Changing an antibody Fv against a TcmI family polyketide cyclase

The site on this TcmI family type II polyketide cyclase, from an unclassified Streptomyces, is mostly helical and rich in charge. Aspartate, glutamate, arginine and lysine lie among alanines and a few larger nonpolar residues. Covering such a surface takes water away from charged groups, a cost that a binder has to repay.

The target sequence is: MQYTLIVARMDPQDTDRVADIWAESDATDLPHLVGVQHRRLFQYQGLYFQLIGSEERIGDRIEEVRGHELFQDVNEKLKPHIGAYDPQTWHSPADAMAKEFYSWNA

The starting Fv is: VH: EVKLQESGAELVKPGASVKLSCKASGYFKTFRAMDWVKQRPGQGLEWIGNISTEDGETNYNEKFKNKATLTVDTSSSTAYMQLSSLTSDDSAVYYCARDIGSNSSSSYTFLLFWGQGTSVTVSS VL: DIVMTQSQKFMSTSVGDRVSITCKASQNIDDDLSWYQQKPGKSPKPLIYWGDTRATGVPDRFTGSRSGTDFTLTISNVQSEDLADYFCEQPDGNSLTFGAGTKLELK

Predicted starting complex, target first:
């Protein structure tokens, strides 16, 4: 299982709305196209965290689906609610991905 | 992909009970609740209640709390609604619908997937 | 309970027209309102949630908007397949309520 953590900003009042947008998207074929098996969303003081579990690294898969209508649909719906952590340094989705520096499994 | 398959039409006598089923295919654990909705011929929609698919907790419309009993079997991905003490007013199409809100709030916000409906006819 | 009022039971239109269907909430519900389409003999189909967010696959000609407790579903460039019943819904945490519906018909 590979994990990807996306870090962004959101209005804390939008948690229900963002959850519904992702729940709708996860009911489509999009998770299969990207290879997503787990999605967890966290909000802490205006910070948005998305933890993605997948069998393979999703970075290359995301580049393959960037033009797909389902990927564009969910991102357009999220756009009013989720913003880059630092808009001045953000250039691509990879800039929102946290660097993993430790792991442990039981 | 999520699909909801409801049980077949029921013809029942007044005073009897009926148990309707709604089987979900796909990610059953990806939704918080299953909702049930009544529609009489040519009329609008009435919300009956919902049941949490994780812990079995129920919420009922006050109008239906003594009419309907909601249960769920997570091992078969099937939700059930039992209607008791049937009268002609219970003749309707009954839909199951998936509530997919999955945040930590108690909001039950959007019925994304609907079953095909089960017709219940109560007649002598 | 929160009452959802759709004051027009019937609305007549022609293909190509722009039509607006309204729904009024009896109290503030913020943006938390959904719209559904239902054709005879079919299940309701989701169109809009959170007041203005289109469900996946719903054409751009369907738009939702809000002014206070007044909500509007607008259908631009009406197509023959858009002739249906339209219901609003609010999902209060203790009870869901539906509007009575508005039937969109051809002139």
């Amino acid at each position: 299982m590979q994990y990807t953590l996306i870090v962004a900003r959101m209005d804390p009042q939008d948690t229900d709305r963002v959850a519904d947008i992702w729940a709708e998207s996860d009911a489509t074929d999009l998770p299969h196209l990207v290879g997503v098996q787990h999605r967890r969303l966290f909000q802490y003081q205006g910070l948005y965290f998305q933890l993605i579990g997948s069998e393979e690294r999703i970075g290359d898969r995301i580049e393959e689906v960037r033009g797909h209508e389902l990927f564009q649909d969910v991102n357009e719906k999220l756009k009013p609610h989720i913003g880059a952590y630092d808009p001045q340094t953000w250039h691509s989705p990879a800039d929102a991905m946290a660097k993993e520096f430790y792991s442990w499994n039981a | 992909e999520v699909k909801l398959q409801e049980s077949g039409a029921e013809l029942v006598k007044p005073g009897a009970s009926v148990k309707l089923s709604c089987k979900a295919s796909g990610y059953f654990k990806t939704f918080r609740a299953m909702d049930w909705v009544k529609q009489r011929p040519g009329q609008g929609l009435e919300w009956i209640g919902n049941i949490s698919t994780e812990d079995g907790e129920t919420n009922y419309n006050e109008k239906f709390k003594n009419k309907a009993t909601l249960t769920v079997d997570t091992s078969s991905s099937t939700a059930y609604m039992q209607l008791s003490s049937l009268t002609s007013d219970d003749s309707a199409v009954y839909y199951c619908a998936r509530d997919i809100g999955s945040n930590s709030s108690s909001s039950y916000t959007f019925l994304l997937f609907w079953g095909q409906g089960t017709s219940v006819t109560v007649s002598s | 309970d929160i009452v959802m009022t759709q004051s027009q039971k019937f609305m007549s239109t022609s293909v190509g027209d722009r039509v607006s269907i309204t729904c009024k909430a009896s109290q503030n519900i913020d943006d938390d309102l959904s719209w559904y389409q239902q054709k005879p003999g079919k299940s309701p189909k989701p169109l809009i949630y959170w007041g203005d967010t289109r469900a996946t696959g719903v054409p751009d000609r369907f738009t939702g908007s809000r002014s206070g407790t007044d909500f509007t579903l607008t259908i631009s460039n009406v197509q023959s397949e858009d002739l249906a019943d339209y219901f609003c819904e609010q999902p209060d945490g203790n009870s869901l309520t539906f509007g009575a519906g508005t039937k969109l018909e051809l002139k």

All structures and outcomes here are computed rather than measured, with each change judged by how a predicted interface is rated. Numbering runs sequentially along each chain, not by an antibody scheme. Binder residues are marked VH or VL, and unmarked residues belong to the target. Each round alters the incumbent, the best design so far.

Round 1 makes VH F28Y in CDR-H1, where the phenylalanine has no consistent contact with the target. Predicted affinity is essentially unchanged, and the starting design remains the incumbent. The tyrosine rests against the target's Ala27, but this added contact apparently contributes little.

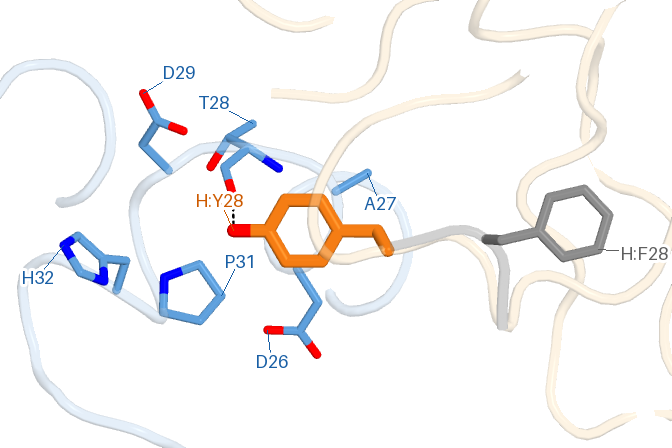
VH F28Y near target Ala27, Thr28 and His32, with the old binder laid onto the new pose, the old side chain in gray, the new one in orange and target residues in blue. Throughout, dashed lines are the polar contacts of just the one model drawn; some don't hold up in repeat predictions, and the text doesn't count them.

Round 2 makes VL T53S in CDR-L2, where the threonine lies against the target's Lys77. The predicted effect is strongly negative, and the change is dropped. No reliable placement of the binder emerges, so new contacts cannot be read. Serine keeps the hydroxyl but lacks the methyl group, which suggests that threonine's branched shape matters here.

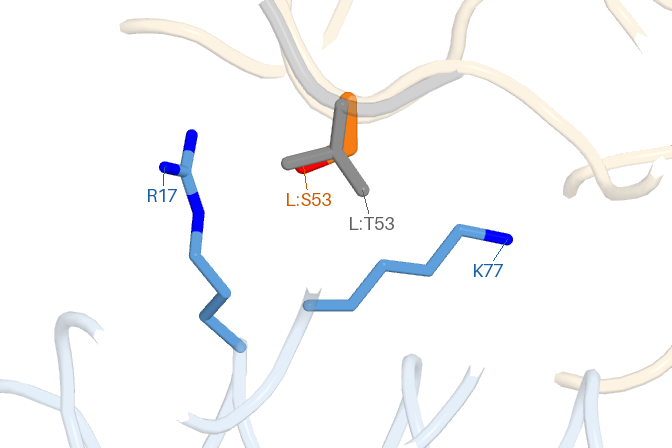
VL T53S with target Arg17 and Lys77.

Round 3 makes VH L112Y in CDR-H3, replacing a leucine that touches the target's Glu24. Predicted affinity increases, and this variant becomes the incumbent. The tyrosine still lies against Glu24 and now hydrogen bonds to it, while VH Ser102 gains contact with Asp20. The likely advantage is that tyrosine both covers the glutamate and gives its carboxylate a donor, which leucine cannot do.

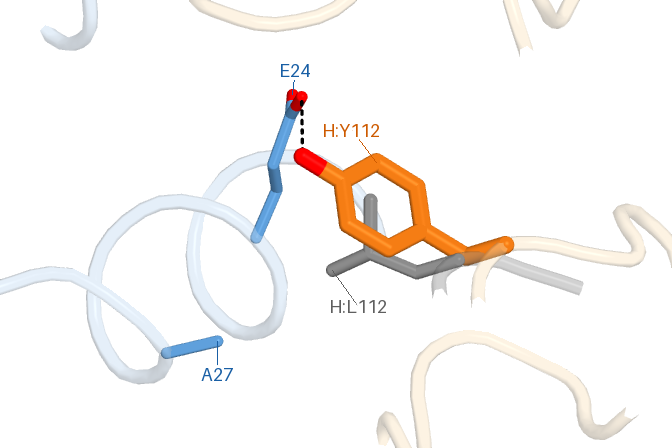
VH L112Y with target Glu24 and Ala27.

Round 4 tries VH Y108S, at a CDR-H3 tyrosine that makes no lasting target contact. The predicted effect is neutral, so the incumbent stays. Serine does not engage the target either, and the ring seems to add little to this interface.

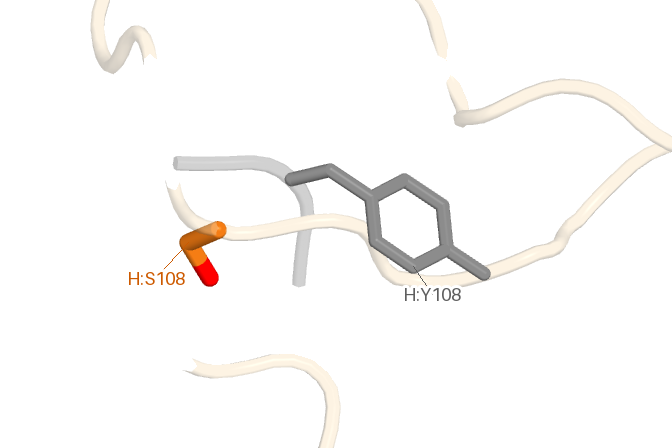
VH Y108S, with no target residue near enough to be drawn.

Round 5 makes VL T56H in CDR-L2. The threonine hydrogen bonds to the target's Glu24, Asp73 and Lys77, sits against both acids, and also bonds to Glu24 through its backbone. Predicted affinity decreases, and threonine is kept. Histidine retains the backbone bond and touches Glu24, Thr28 and Leu70, but the side-chain hydrogen bonds are gone. A small hydroxyl that both donates and accepts probably suits this cluster of opposite charges better than a ring does.

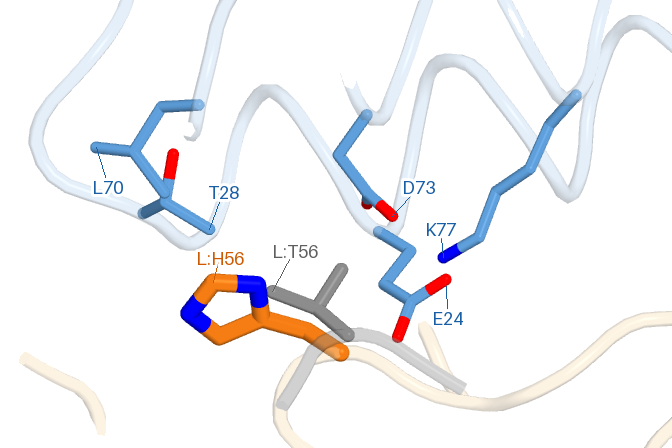
VL T56H among target Glu24, Thr28, Leu70, Asp73 and Lys77.

Round 6 makes VH D99S in CDR-H3, where the aspartate has no stable partner on the target. Predicted affinity stays about level, and the change is not carried forward. The new serine also lacks a partner, and VH Ser102 loses its contacts with Ala19 and Asp20, including a hydrogen bond to the latter. Either those contacts are worth little or something offsets their loss, perhaps the removal of a negative charge near an acidic surface.

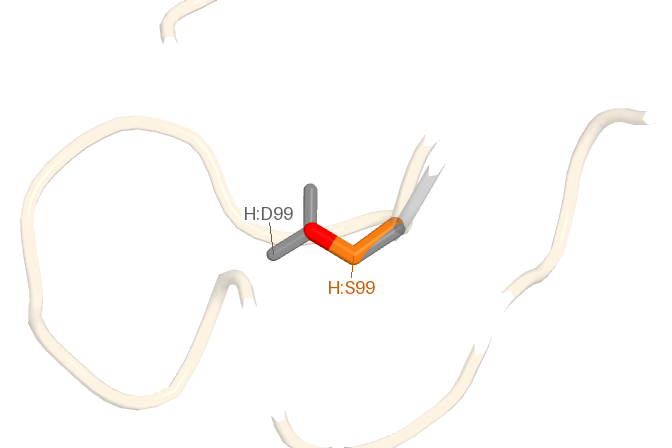
VH D99S, with no target residue within drawing range.

Round 7 makes VL Y49L. This framework tyrosine lies across the target's Asp20, Ile21 and Glu24 and hydrogen bonds to Glu24. Predicted affinity decreases sharply, leaving the incumbent in place. Leucine only grazes Glu24. It is presumably too short to cover the same stretch of helix, and it offers the acid no donor.

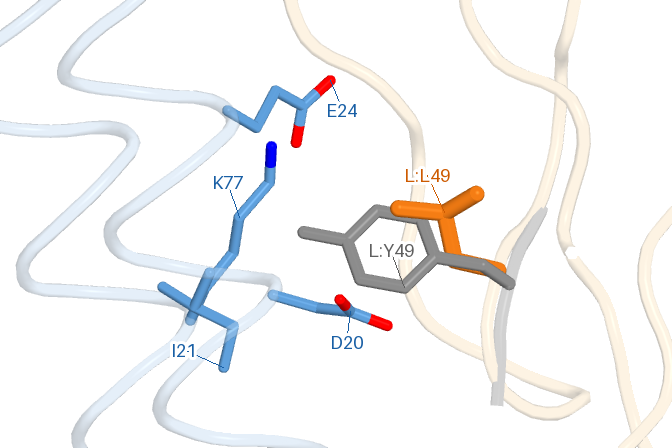
VL Y49L with target Asp20, Ile21, Glu24 and Lys77.

Round 8 returns to the threonine beside the target's Lys77 with VL T53V. The predicted effect is negative, though less so than with serine, and the incumbent holds. Valine still touches Lys77, and VH Tyr27 gains a hydrogen bond to the backbone of Asp26. Because valine has nearly threonine's shape, the hydroxyl seems to matter too, although the contacts do not show why.

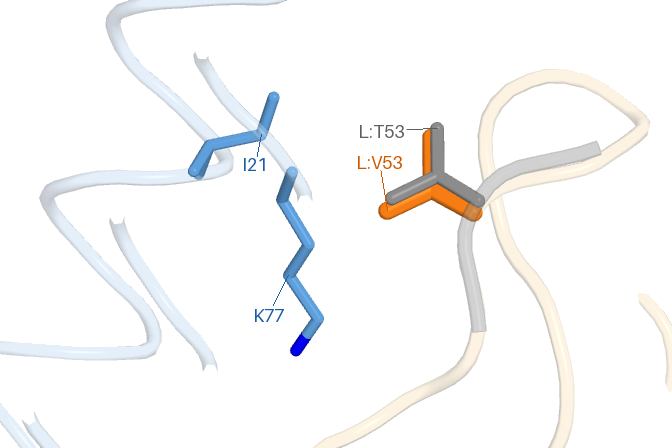
VL T53V with target Ile21 and Lys77.

Round 9 makes VL A55P in CDR-L2, where the alanine just brushes the target's Glu24 and Lys77. A large decrease in predicted affinity follows, and alanine stays. Proline brushes the same residues, but the neighbouring VL Thr56 loses its hydrogen bond to Lys77. Proline restricts the backbone and removes an amide hydrogen, so it may disturb how the loop presents that threonine.

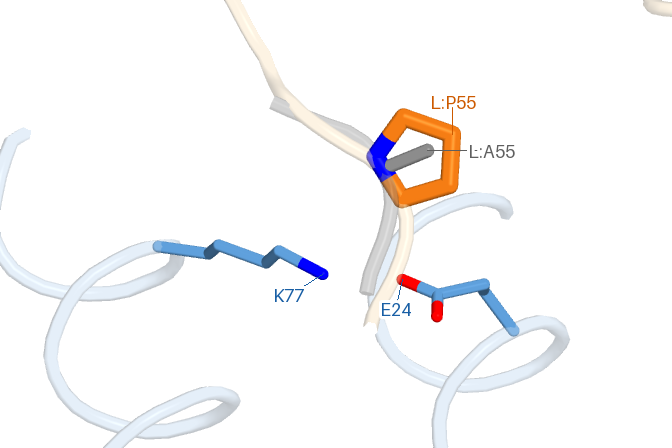
VL A55P with target Glu24 and Lys77.

Round 10 makes VL T56R, replacing the threonine that links the target's Glu24, Asp73 and Lys77. The predicted effect is negative, and the change is set aside. Arginine keeps the backbone bond to Glu24 and touches Thr28, yet forms no salt bridge with either acid. As with histidine, the larger side chain seems unable to put its polar atoms where the hydroxyl sits, even when its charge looks complementary.

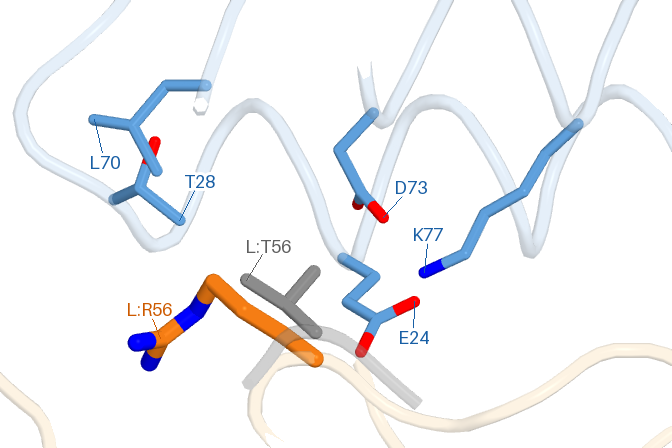
VL T56R among target Glu24, Thr28, Leu70, Asp73 and Lys77.

Round 11 makes VH I100N in CDR-H3, where the isoleucine nestles against the target's Asp20, Ala23 and Glu24. Predicted affinity decreases greatly, and the incumbent is retained. The binder shifts, leaving asparagine against Ala19 and Ala23. VH Tyr27 reaches His32, while VH Ser102 loses Ala19 and Asp20. Despite its acids, this patch probably favors a nonpolar partner for the alanine methyl and the carbon stems of the acidic side chains.

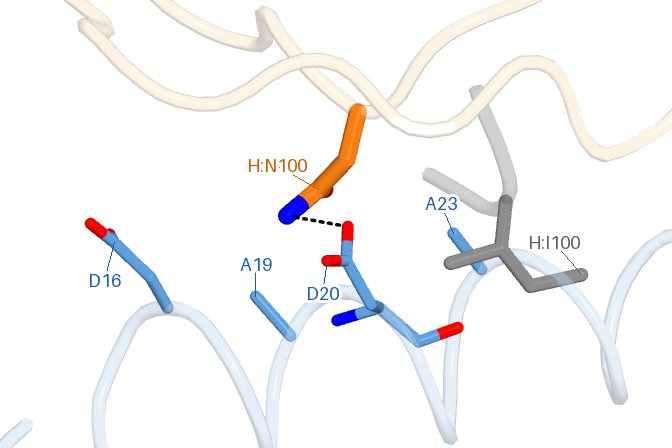
VH I100N with target Asp16, Ala19, Asp20 and Ala23, the old binder laid onto the new pose.

Round 12 tries VH I100D at the same isoleucine over Asp20, Ala23 and Glu24. The predicted effect is strongly negative, and the change is discarded. The prediction settles on no dependable arrangement of the complex. Aspartate gives up nonpolar surface, as asparagine does, and would probably also be repelled by the flanking carboxylates.

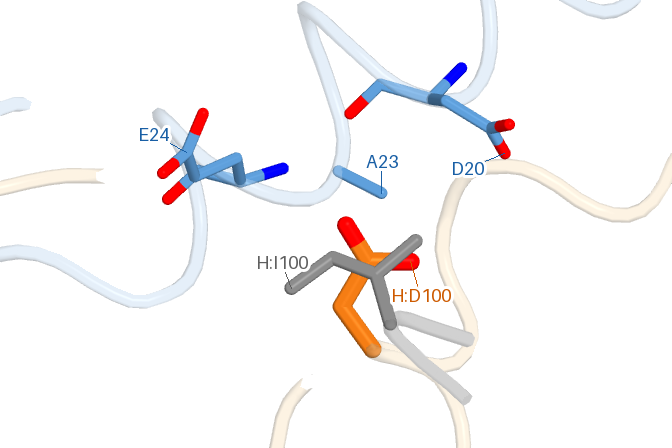
VH I100D with target Asp20, Ala23 and Glu24, the variant laid onto the earlier design's pose.

Round 13 makes VL Y49F, removing only the hydroxyl from the tyrosine that covers Asp20, Ile21 and Glu24 and bonds to Glu24. Predicted affinity decreases steeply, so tyrosine remains. Phenylalanine still touches Asp20 and Glu24 but loses the hydrogen bond and the Ile21 contact. Read alongside the leucine result, this points to the hydroxyl as a major contributor, since the ring alone does not suffice.

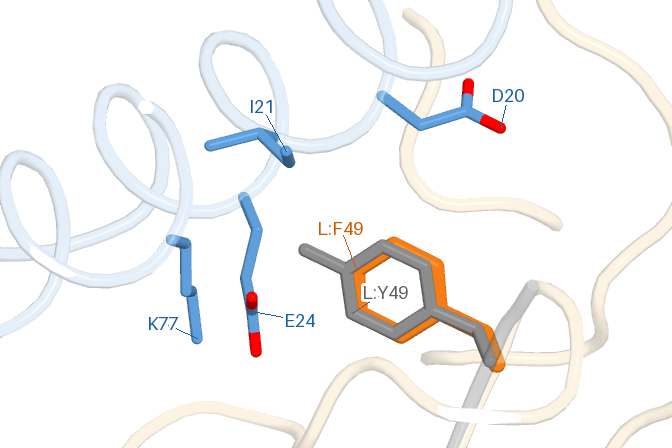
VL Y49F with target Asp20, Ile21, Glu24 and Lys77.

Round 14 makes VL D52S in CDR-L2, where the aspartate has only glancing contact with the target's Arg17. There is no appreciable predicted effect, and the incumbent stands. Serine has no persistent contact with the target. The opposite charges of the original pair apparently meet too loosely to count for much.

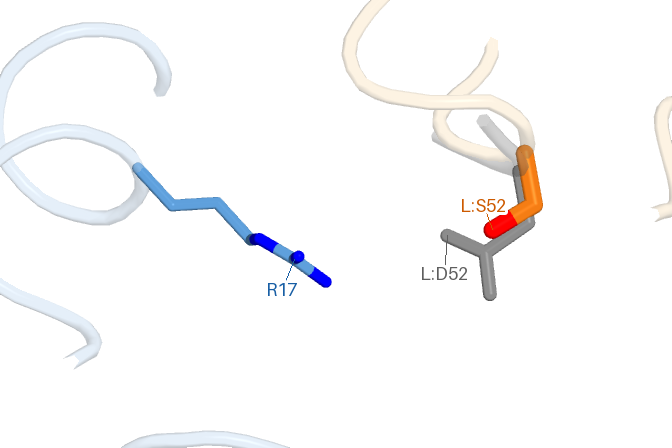
VL D52S with target Arg17.

Round 15 makes VH I100L, exchanging the isoleucine on Asp20, Ala23 and Glu24 for its isomer. The predicted effect is positive, and the new incumbent carries this change along with VH L112Y. Leucine touches the same target residues, so the contacts do not explain the gain. It preserves the nonpolar character that asparagine and aspartate lack, and branching one carbon farther out may fit the helix surface better.

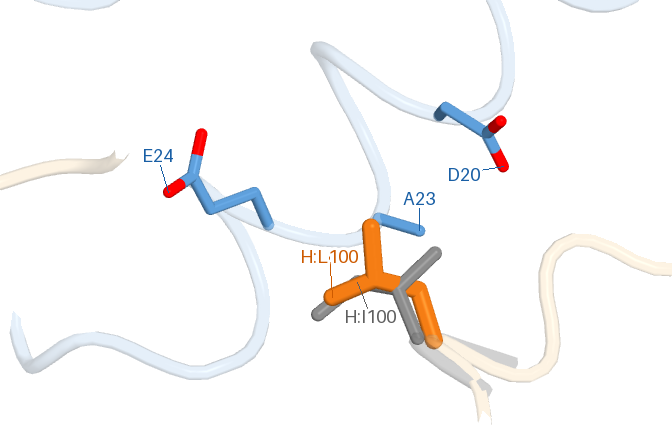
VH I100L with target Asp20, Ala23 and Glu24.

Round 16 makes VH F113L in CDR-H3, where the phenylalanine rests on the target's Ala27. Predicted affinity decreases by a wide margin, and phenylalanine is kept. Leucine holds no regular contact, and the binder moves. VH Glu1 now meets Thr28 and Asp29, and VH Val2 forms a backbone hydrogen bond with Ala27. Meanwhile VH Leu100 loses Glu24, and VH Ser102 loses Ala19 and its bond to Asp20. The ring probably helps seat CDR-H3, a role that the new contacts at the chain's end do not replace.

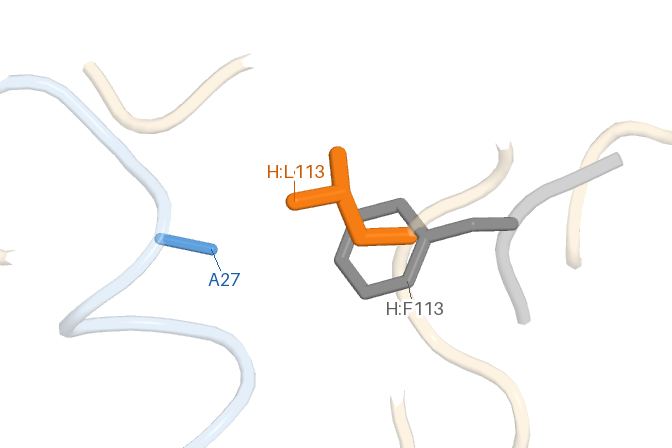
VH F113L with target Ala27.

Round 17 makes VL T53Q at the threonine that leans on the target's Lys77. The predicted effect is strongly negative, and the incumbent is unchanged. Glutamine still touches Lys77, and VL Trp50 gains a backbone hydrogen bond to Arg17, but VL Tyr49 loses contact with Asp20 and Ile21. The longer side chain may unsettle that tyrosine. Together with serine and valine, it suggests that this position needs both a compact branched shape and a hydroxyl.

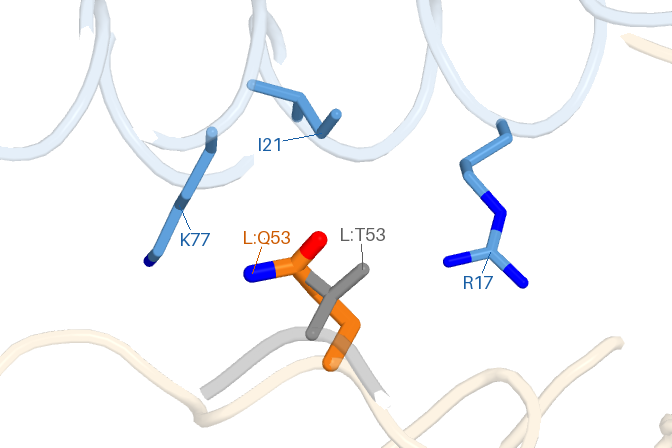
VL T53Q with target Arg17, Ile21 and Lys77.

The best design overall is VH I100L/L112Y, with VL unchanged. Its predicted affinity is much higher than that of the start, and its interface is modelled with confidence.

Its sequence is: VH: EVKLQESGAELVKPGASVKLSCKASGYFKTFRAMDWVKQRPGQGLEWIGNISTEDGETNYNEKFKNKATLTVDTSSSTAYMQLSSLTSDDSAVYYCARDLGSNSSSSYTFLYFWGQGTSVTVSS VL: DIVMTQSQKFMSTSVGDRVSITCKASQNIDDDLSWYQQKPGKSPKPLIYWGDTRATGVPDRFTGSRSGTDFTLTISNVQSEDLADYFCEQPDGNSLTFGAGTKLELK

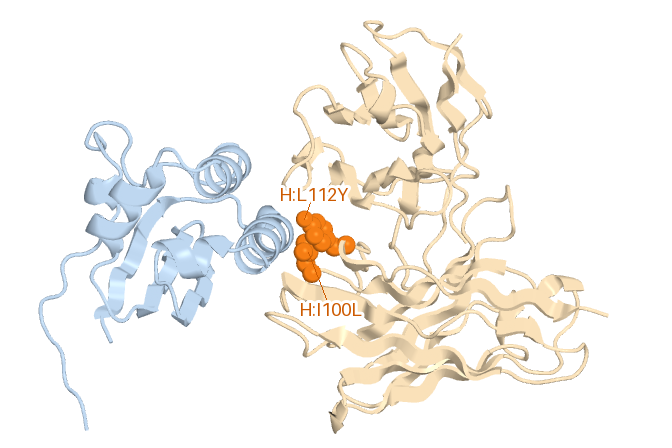
The whole final complex, with the target in pale blue, the binder in pale orange and the side chains of VH I100L/L112Y as orange spheres.

The predictions favor a binder that surrounds the target's Glu24 with hydroxyl groups, supplied by VH Tyr112, VL Tyr49 and VL Thr56. The tyrosines combine surface contact with hydrogen bonding, while the small threonine also reaches Asp73 and Lys77. Along the helix that carries Glu24, the predictions favor a nonpolar side chain at VH position 100 over Ala23, with leucine the best of those tried, and the aromatic ring of VH Phe113 over Ala27. In CDR-L2 they favor keeping VL Thr53 and VL Ala55.

The modelled interface also includes a salt bridge from VL Asp31 to Arg17, VL Trp50 against Asp16 and Arg17 with a hydrogen bond to Asp20, and hydrogen bonds from VH Ser102 to Asp20 and VH Ser104 to Asp16. No round changes these binder residues, so their individual worth is untested. VH positions 28, 99 and 108 and VL position 52 each tolerate the one substitution tried, without gain.

The predictions disfavor a polar or acidic residue at VH position 100, loss of the ring at VH position 113, loss of the hydroxyl at VL position 49, proline at VL position 55 and bulky side chains at VL position 56. They also caution against assuming that a conservative swap is harmless, since removing a single methyl or hydroxyl from a residue facing this surface can greatly decrease predicted affinity.